# A nanobody against HspQ, mutation by mutation

A tryptophan on a helix marks this binding site on the bacterial heat shock protein HspQ. Around it, strands and loops present aromatic rings, methionines and exposed backbone.

Target sequence: MSTTKALFAVGQLVHHKMFDYRGVVIDVDSEFHGTEDWYSNMASSKPPKDNPWYHVLVDDSELRTYVAQRNLEPDDSGEPIRHPDVRMHFSGQTDDGYTIRRKDN

Starting nanobody: EVQLVESGGGLVQPGRSLTLSCAASGSVSVNIIYGWYRQAPGKQRELVAAIFRGTTANADSVKGRFTISRDNAKNSIYLQMNSLRPEDTALYYCARGFPYYGGKNYWGQGTQVTVSS

The predicted pose of the binder on its target:
Amino acid sequence: MSTTKALFAVGQLVHHKMFDYRGVVIDVDSEFHGTEDWYSNMASSKPPKDNPWYHVLVDDSELRTYVAQRNLEPDDSGEPIRHPDVRMHFSGQTDDGYTIRRKDN
Amino acid sequence: EVQLVESGGGLVQPGRSLTLSCAASGSVSVNIIYGWYRQAPGKQRELVAAIFRGTTANADSVKGRFTISRDNAKNSIYLQMNSLRPEDTALYYCARGFPYYGGKNYWGQGTQVTVSS
């Protein structure tokens, strides 16, 4: 069993510590699933690969990011995420974040 | 296809300043990460400064001395380096990447900065 647990769940609002953006988690990898080339070029601080990594829809954009756990913190604002793909993944927002949508097509 | 051309490097004395420039080809987008990295002989490449959507971050070793900036109209990225020290001697690279899974990253050829009396 992994000794490092995911701190954030799908549908949870998060804030990126370095680049100061908000987003919503749409998927969680228990460890890094990217390429070595990407990691070497993007990871200046060398975040642990054996800790969780998150797929995040970025507020006020069309962007999806891939973020190491230590670069994220909870976003307790409760504000909506303005991203065109939110409705593809979620059925609505509650006080605790977004509710996962079941695919029906 | 994306080309990054660095300039502005050179030999300078400790305590002096340099401005590095990076001319980027390709489309302009606020959703592109630009960064300056450096590599001294025998050391791993390290991030110096990055800019994404108007927000900047600096490595601790250069905090307060180096400033990254971006001119979207010129599609250019700058690194203002003040109070240079001998340990800042390195080959400095401009880099362009996407912060998402599977995005492709691009590097320039580098510009040498040497800080020596």

The tryptophan is the target's W38, and it meets the binder's CDR3 loop. CDR2 lies against the target's F19, Y21 and L63, while the binder's framework reaches the target's N41 and S44. Numbering runs sequentially along each chain and follows no antibody scheme. All structures and outcomes here come from computation, not measurement.

## 1. F52L and Y101E

Against the starting design, F52L with Y101E is predicted to make a poorer binder. In CDR2, F52 rests on the target's F19, Y21 and L63; in CDR3, Y101 lies against the target's G34, H55 and Y66. The variant has no reliable modelled pose, so its contacts are unknown. Losing two rings plausibly costs packing, but either mutation could be responsible. Neither is kept.

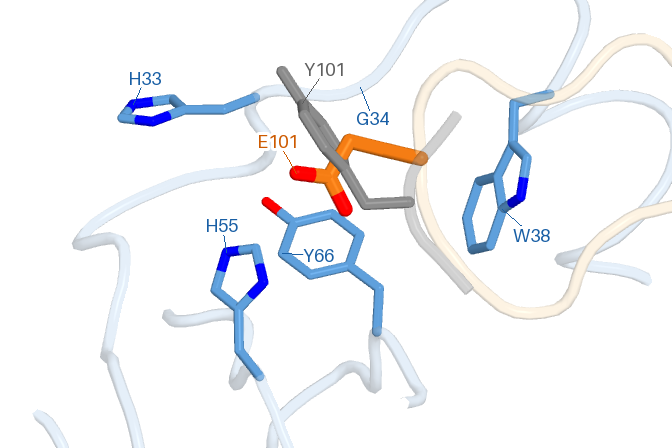
Y101E near the target's G34, H55 and Y66, with the old side chain gray, the new one orange and target residues blue. The close-ups each come from a single predicted structure, whose polar contacts are dashed; some don't hold up in repeat predictions, and the text doesn't count them.

## 2. P99V

In a word, the prediction for P99V is neutral. Like proline, valine at this CDR3 position touches the target's L63 and T65 and makes a backbone-to-backbone hydrogen bond with Y66. Elsewhere, the binder's Y37 gains packing against the target's N41, while the binder's N31 loses the target's L63. One small nonpolar residue seems to serve as well as the other, and proline stays.

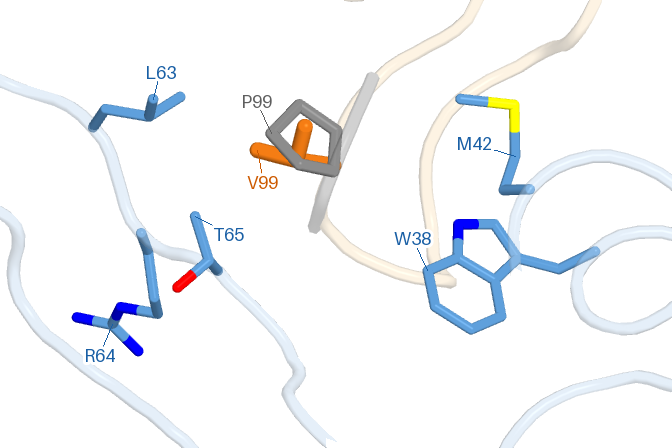
P99V beside the target's L63, R64 and T65.

## 3. N31H and R53K

Where N31H and R53K are made, predicted affinity slips. Beforehand, N31 in CDR1 touches the target's L63, and R53 in CDR2 hydrogen-bonds to the backbone of the target's D59. The variant cannot be placed with confidence. Lysine keeps the charge but lacks arginine's flat array of hydrogen-bond donors, and histidine is bulkier than asparagine. Either difference might matter, and both mutations are dropped.

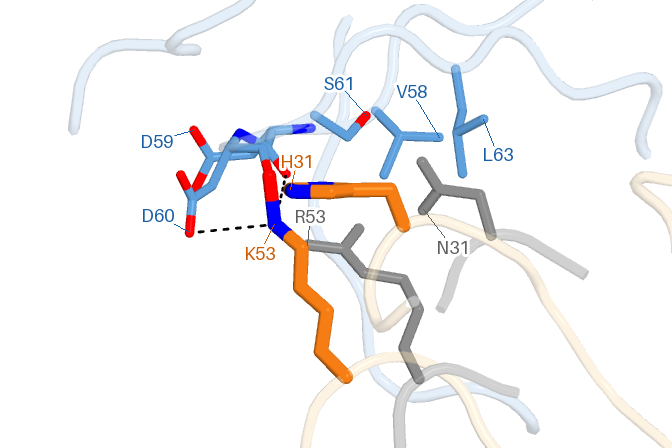
R53K and N31H with the target's D59, D60 and L63.

## 4. F52Y and Y101F

Against the best design so far, F52Y with Y101F is predicted to leave a much poorer binder. One hydroxyl is added to the ring facing the target's F19, Y21 and L63, and another is removed from the ring beside its H55 and Y66. Burying a hydroxyl without a partner can be costly, but with two mutations and no trustworthy pose, that is only a guess. The starting design stands.

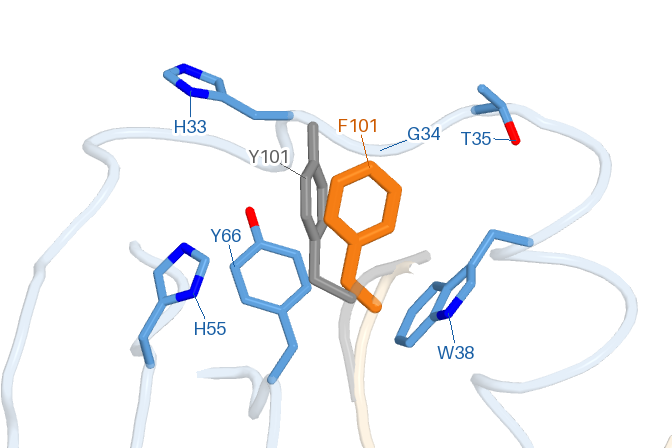
Y101F among the target's G34, H55 and Y66.

## 5. F52V

Summed up briefly, the forecast for F52V is far worse. This time the loss belongs to position 52 alone. No dependable pose emerges, but short, branched valine probably cannot span the target's F19, Y21 and L63 as phenylalanine does. Being hydrophobic is apparently not enough here, and F52 remains.

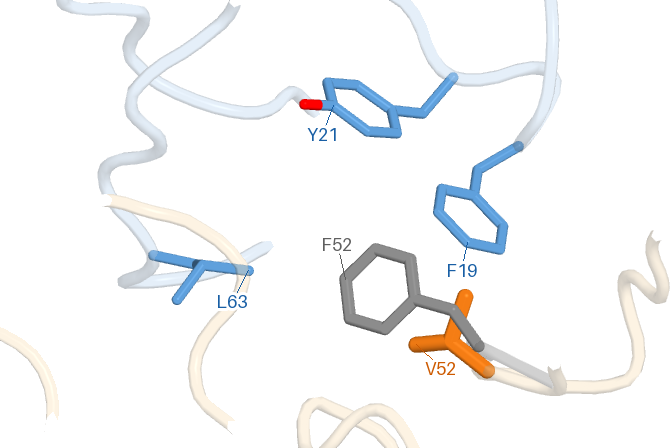
F52V laid onto the earlier design's pose, with the target's F19, Y21 and L63.

## 6. P99M

With P99M, computed affinity climbs. Methionine preserves the contact with the target's T65 and the backbone bond to Y66, while exchanging L63 for F19. Valine kept proline's contacts and brought no gain, so the benefit probably comes from reach more than from removing proline: a long, flexible, nonpolar chain can settle against the target's F19 ring. This variant becomes the best design so far.

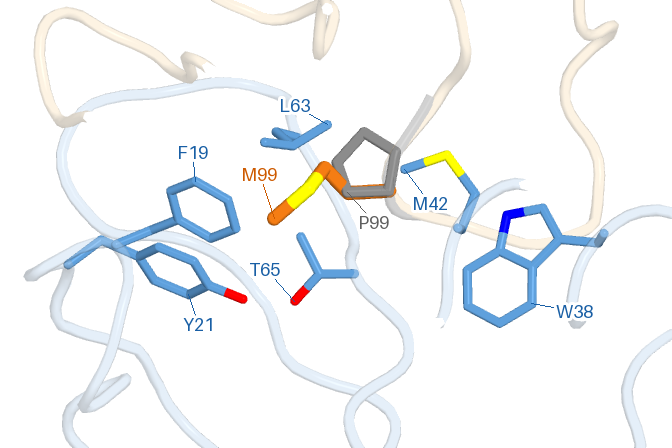
P99M with the target's F19, L63 and T65.

## 7. T55W and Y100F

T55W with Y100F is predicted to bind much more poorly than the best design so far. In that design, T55 in CDR2 touches the target's F19. Y100 in CDR3 now packs against the target's H55, R64, T65 and Y66, and hydrogen-bonds to H55 and, through its own backbone, to W38. Phenylalanine lacks the hydroxyl that could bond to H55, and tryptophan may crowd F19. Without a credible pose, neither explanation can be checked. Both mutations are discarded.

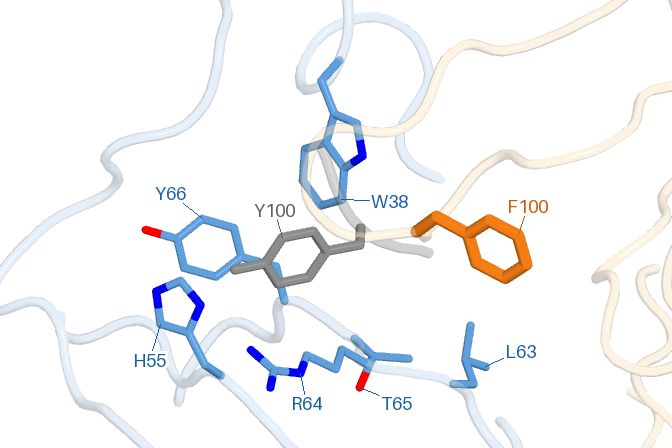
Y100F beside the target's H55, R64, T65 and Y66.

## 8. F52W and F98E

The one-word prediction for F52W with F98E is worse. Tryptophan retains the target's F19, Y21 and L63 and adds V58, while position 98 in CDR3 keeps its backbone hydrogen bond to the target's W38. These contacts do not explain the decline, a reminder that touching more residues need not mean fitting better. The pair is not carried forward.

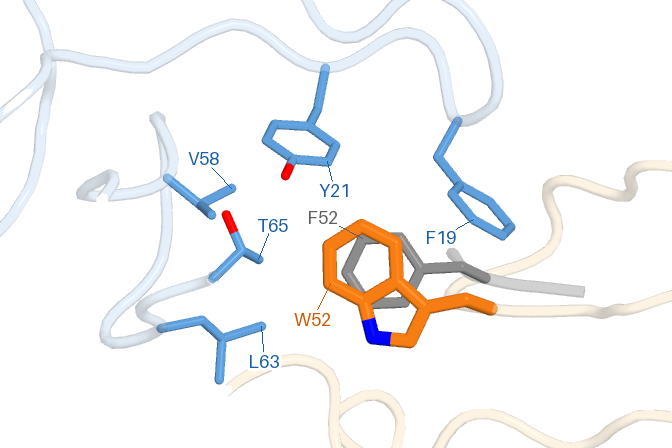
F52W with the target's F19, Y21, V58 and L63.

## 9. F98S and N105I

Where F98S and N105I are made, expected affinity rises. Serine holds the same backbone bond to the target's W38, which requires no ring. Farther along CDR3, N105 touches only the target's N41 at this stage, whereas isoleucine covers both N41 and M42. A nonpolar side chain should suit that methionine, though the credit cannot be divided between the mutations. Both enter the best design so far.

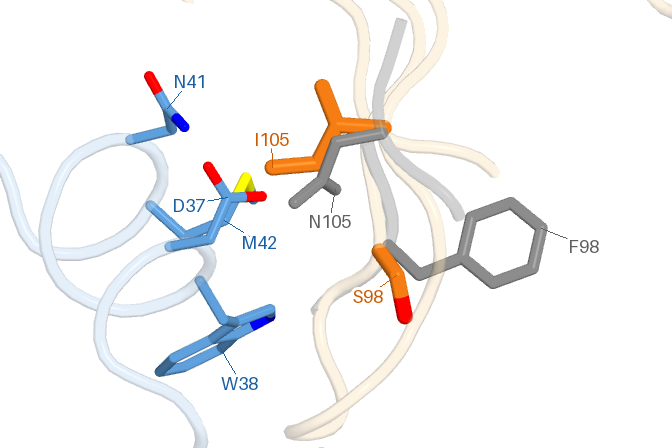
N105I and F98S near the target's W38, N41 and M42.

## 10. M99P

Against the best design so far, M99P is predicted to weaken the binder. Proline keeps the target's T65 and the backbone bond to Y66 but loses F19. A new contact between the binder's F52 and the target's T65 evidently does not compensate. The reversal supports the idea that reaching F19 is what makes methionine useful, and M99 stays.

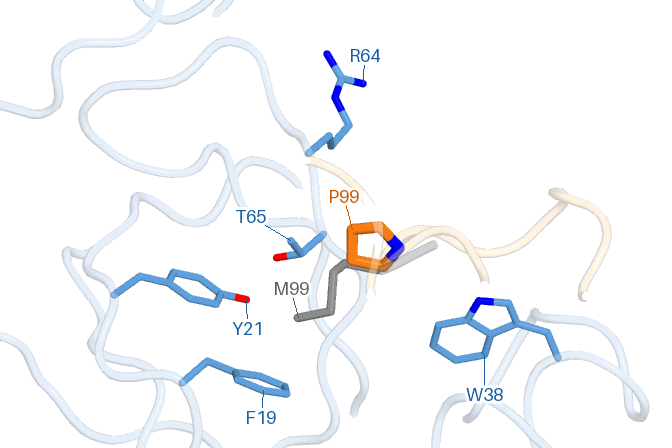
M99P with the target's F19, Y21 and T65.

## 11. R53L and Y100A

For R53L with Y100A, the computed verdict is worse. R53 touches the target's V58 and hydrogen-bonds to the backbone of D59 and D60; leucine's side chain cannot make such bonds and rests on Y21 and L63 instead. Alanine at 100 keeps the backbone bond to the target's W38 but gives up tyrosine's hold on H55, R64, T65 and Y66. Neighboring contacts shift too, including a new bond from the binder's Y101 to the backbone of the target's H33. Either mutation could explain the result, and neither is retained.

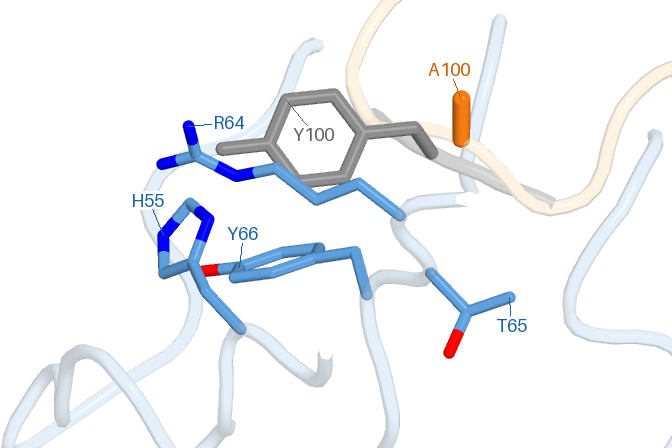
Y100A beside the target's H55, R64, T65 and Y66.

## 12. R53P

With R53P, predicted affinity falls steeply. Proline cannot donate the hydrogen bonds that arginine offers the target's D59 and D60. Its rigid ring may also distort CDR2 right beside the binder's F52, although the pose is too uncertain to show this. Arginine stays.

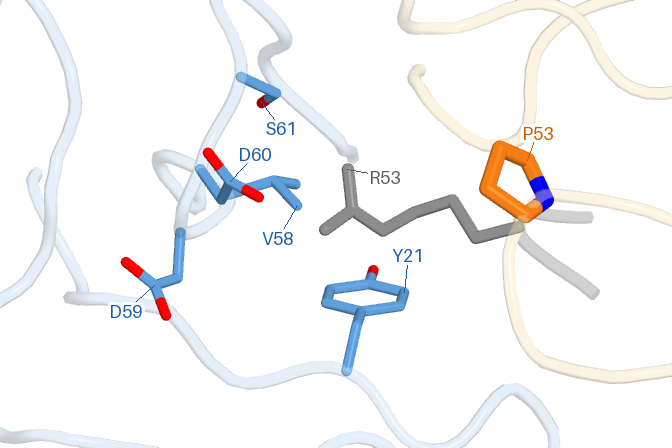
R53P laid onto the earlier design's pose, with the target's V58, D59 and D60.

## 13. A57V and Y100A

Compared with the best design so far, A57V with Y100A is expected to give a poorer binder. At 57 in CDR2, valine touches the target's M18 and F19 just as alanine does. At 100, alanine only grazes the target's W38, R64 and T65, although the binder's Y101 again gains a bond to the target's H33. The missing tyrosine is the likelier cause, but valine is not tested alone. Both are set aside.

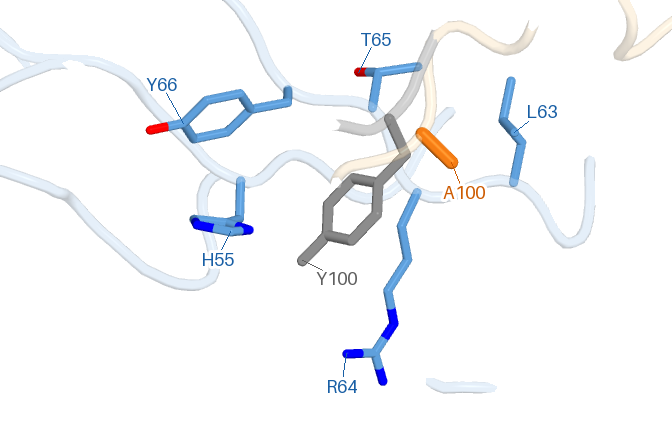
Y100A with the target's H55, L63, R64, T65 and Y66.

## 14. R53L and Y100E

In a word, R53L with Y100E is modelled as worse. Leucine touches only the target's Y21, forfeiting the bonds to D59 and D60. Glutamate keeps the backbone bond to the target's W38 and touches L63, but replaces none of tyrosine's other contacts. You might expect a salt bridge with the target's nearby R64, yet none appears. The best design so far is unchanged.

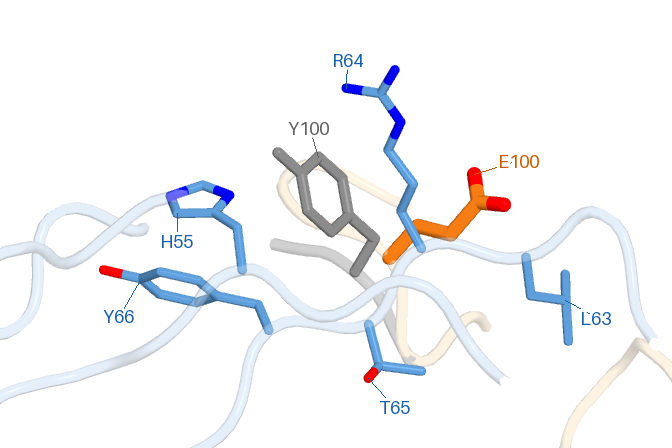
Y100E near the target's H55, L63 and R64.

## 15. A57Y and S98N

Where A57Y and S98N are made, modelled affinity climbs. Tyrosine at 57 lies against the target's M18 but no longer F19, and asparagine at 98 continues the backbone bond to the target's W38. Aromatic rings often pack well against methionine, which may help, but the contacts do not clearly account for the gain or assign it to one mutation. Both are carried forward.

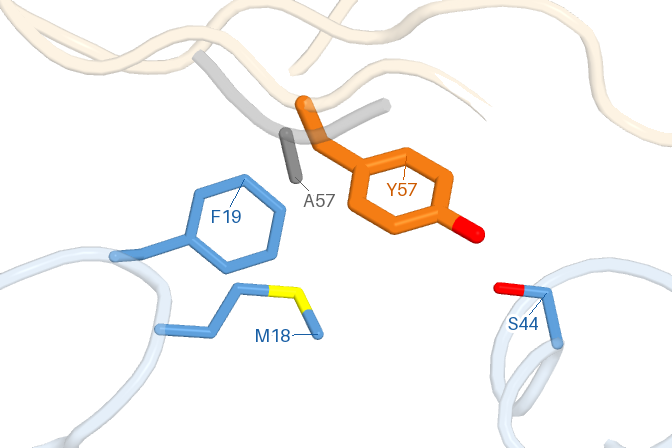
A57Y with the target's M18, F19 and S44.

## 16. N98S and Y100A

Against the best design so far, N98S with Y100A is predicted to leave a far poorer binder. Serine loses the backbone bond to the target's W38 and merely brushes M42 and L63. Alanine loses the bond to the target's H55 and the ring's broad packing. Elsewhere, the binder's R45 and T55 lose hydrogen bonds and its F52 leaves the target's L63, despite new contacts from the binder's M99 and Y101. Serine held the W38 bond in earlier designs, so the mutations may together unsettle CDR3. Neither is kept.

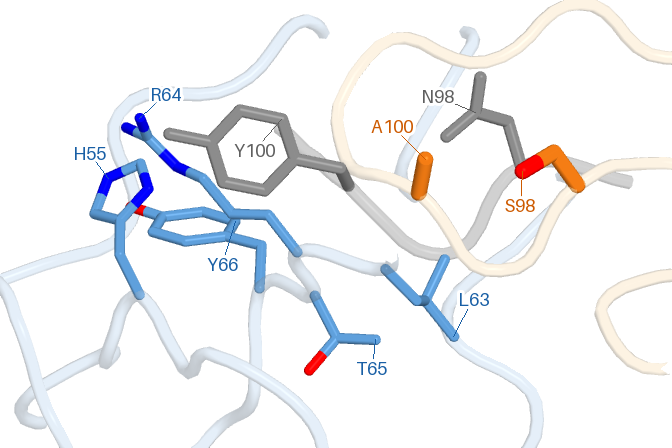
Y100A and N98S with the target's H55, L63, R64, T65 and Y66.

## The resulting design

The best design overall is variant 15, carrying A57Y, F98N, P99M and N105I relative to the start. It is predicted to bind far better than the starting nanobody, and its interface is modelled with confidence.

Final sequence: EVQLVESGGGLVQPGRSLTLSCAASGSVSVNIIYGWYRQAPGKQRELVAAIFRGTTYNADSVKGRFTISRDNAKNSIYLQMNSLRPEDTALYYCARGNMYYGGKIYWGQGTQVTVSS

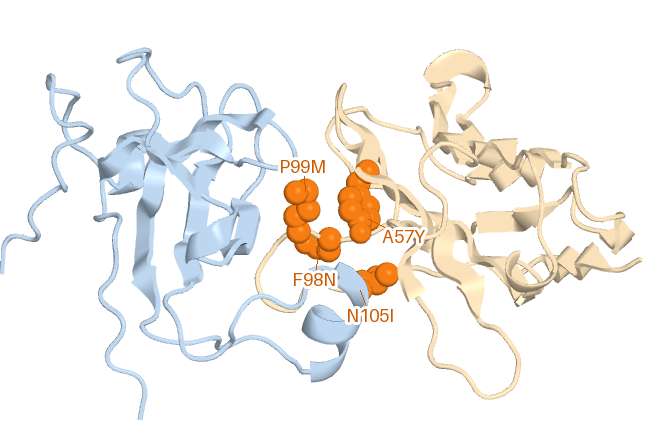
The whole final complex, with the target pale blue, the binder pale orange and side chains that differ from the start as orange spheres.

## What HspQ wants from a binder

The predictions favor well-fitted nonpolar cover for the target's F19, Y21 and L63, supplied by phenylalanine at binder position 52 and methionine at 99. They also favor arginine at 53, bonding to the backbone of the target's D59 and D60, and tyrosine at 100, lying across the target's H55 and R64 to Y66. Tyrosine at 101 adjoins it, though both tyrosines are only ever mutated alongside another position.

Tyrosine at 57 and isoleucine at 105, each against a target methionine, are favored as members of pairs. Position 98 bonds to the target's W38 through its backbone, and improved designs carry serine or asparagine there.

The predictions argue against valine at 52, proline at 53 and shortening 99 back to proline. More broadly, every variant that replaces the binder's F52, R53, Y100 or Y101 is predicted to bind worse, even when the replacement looks conservative.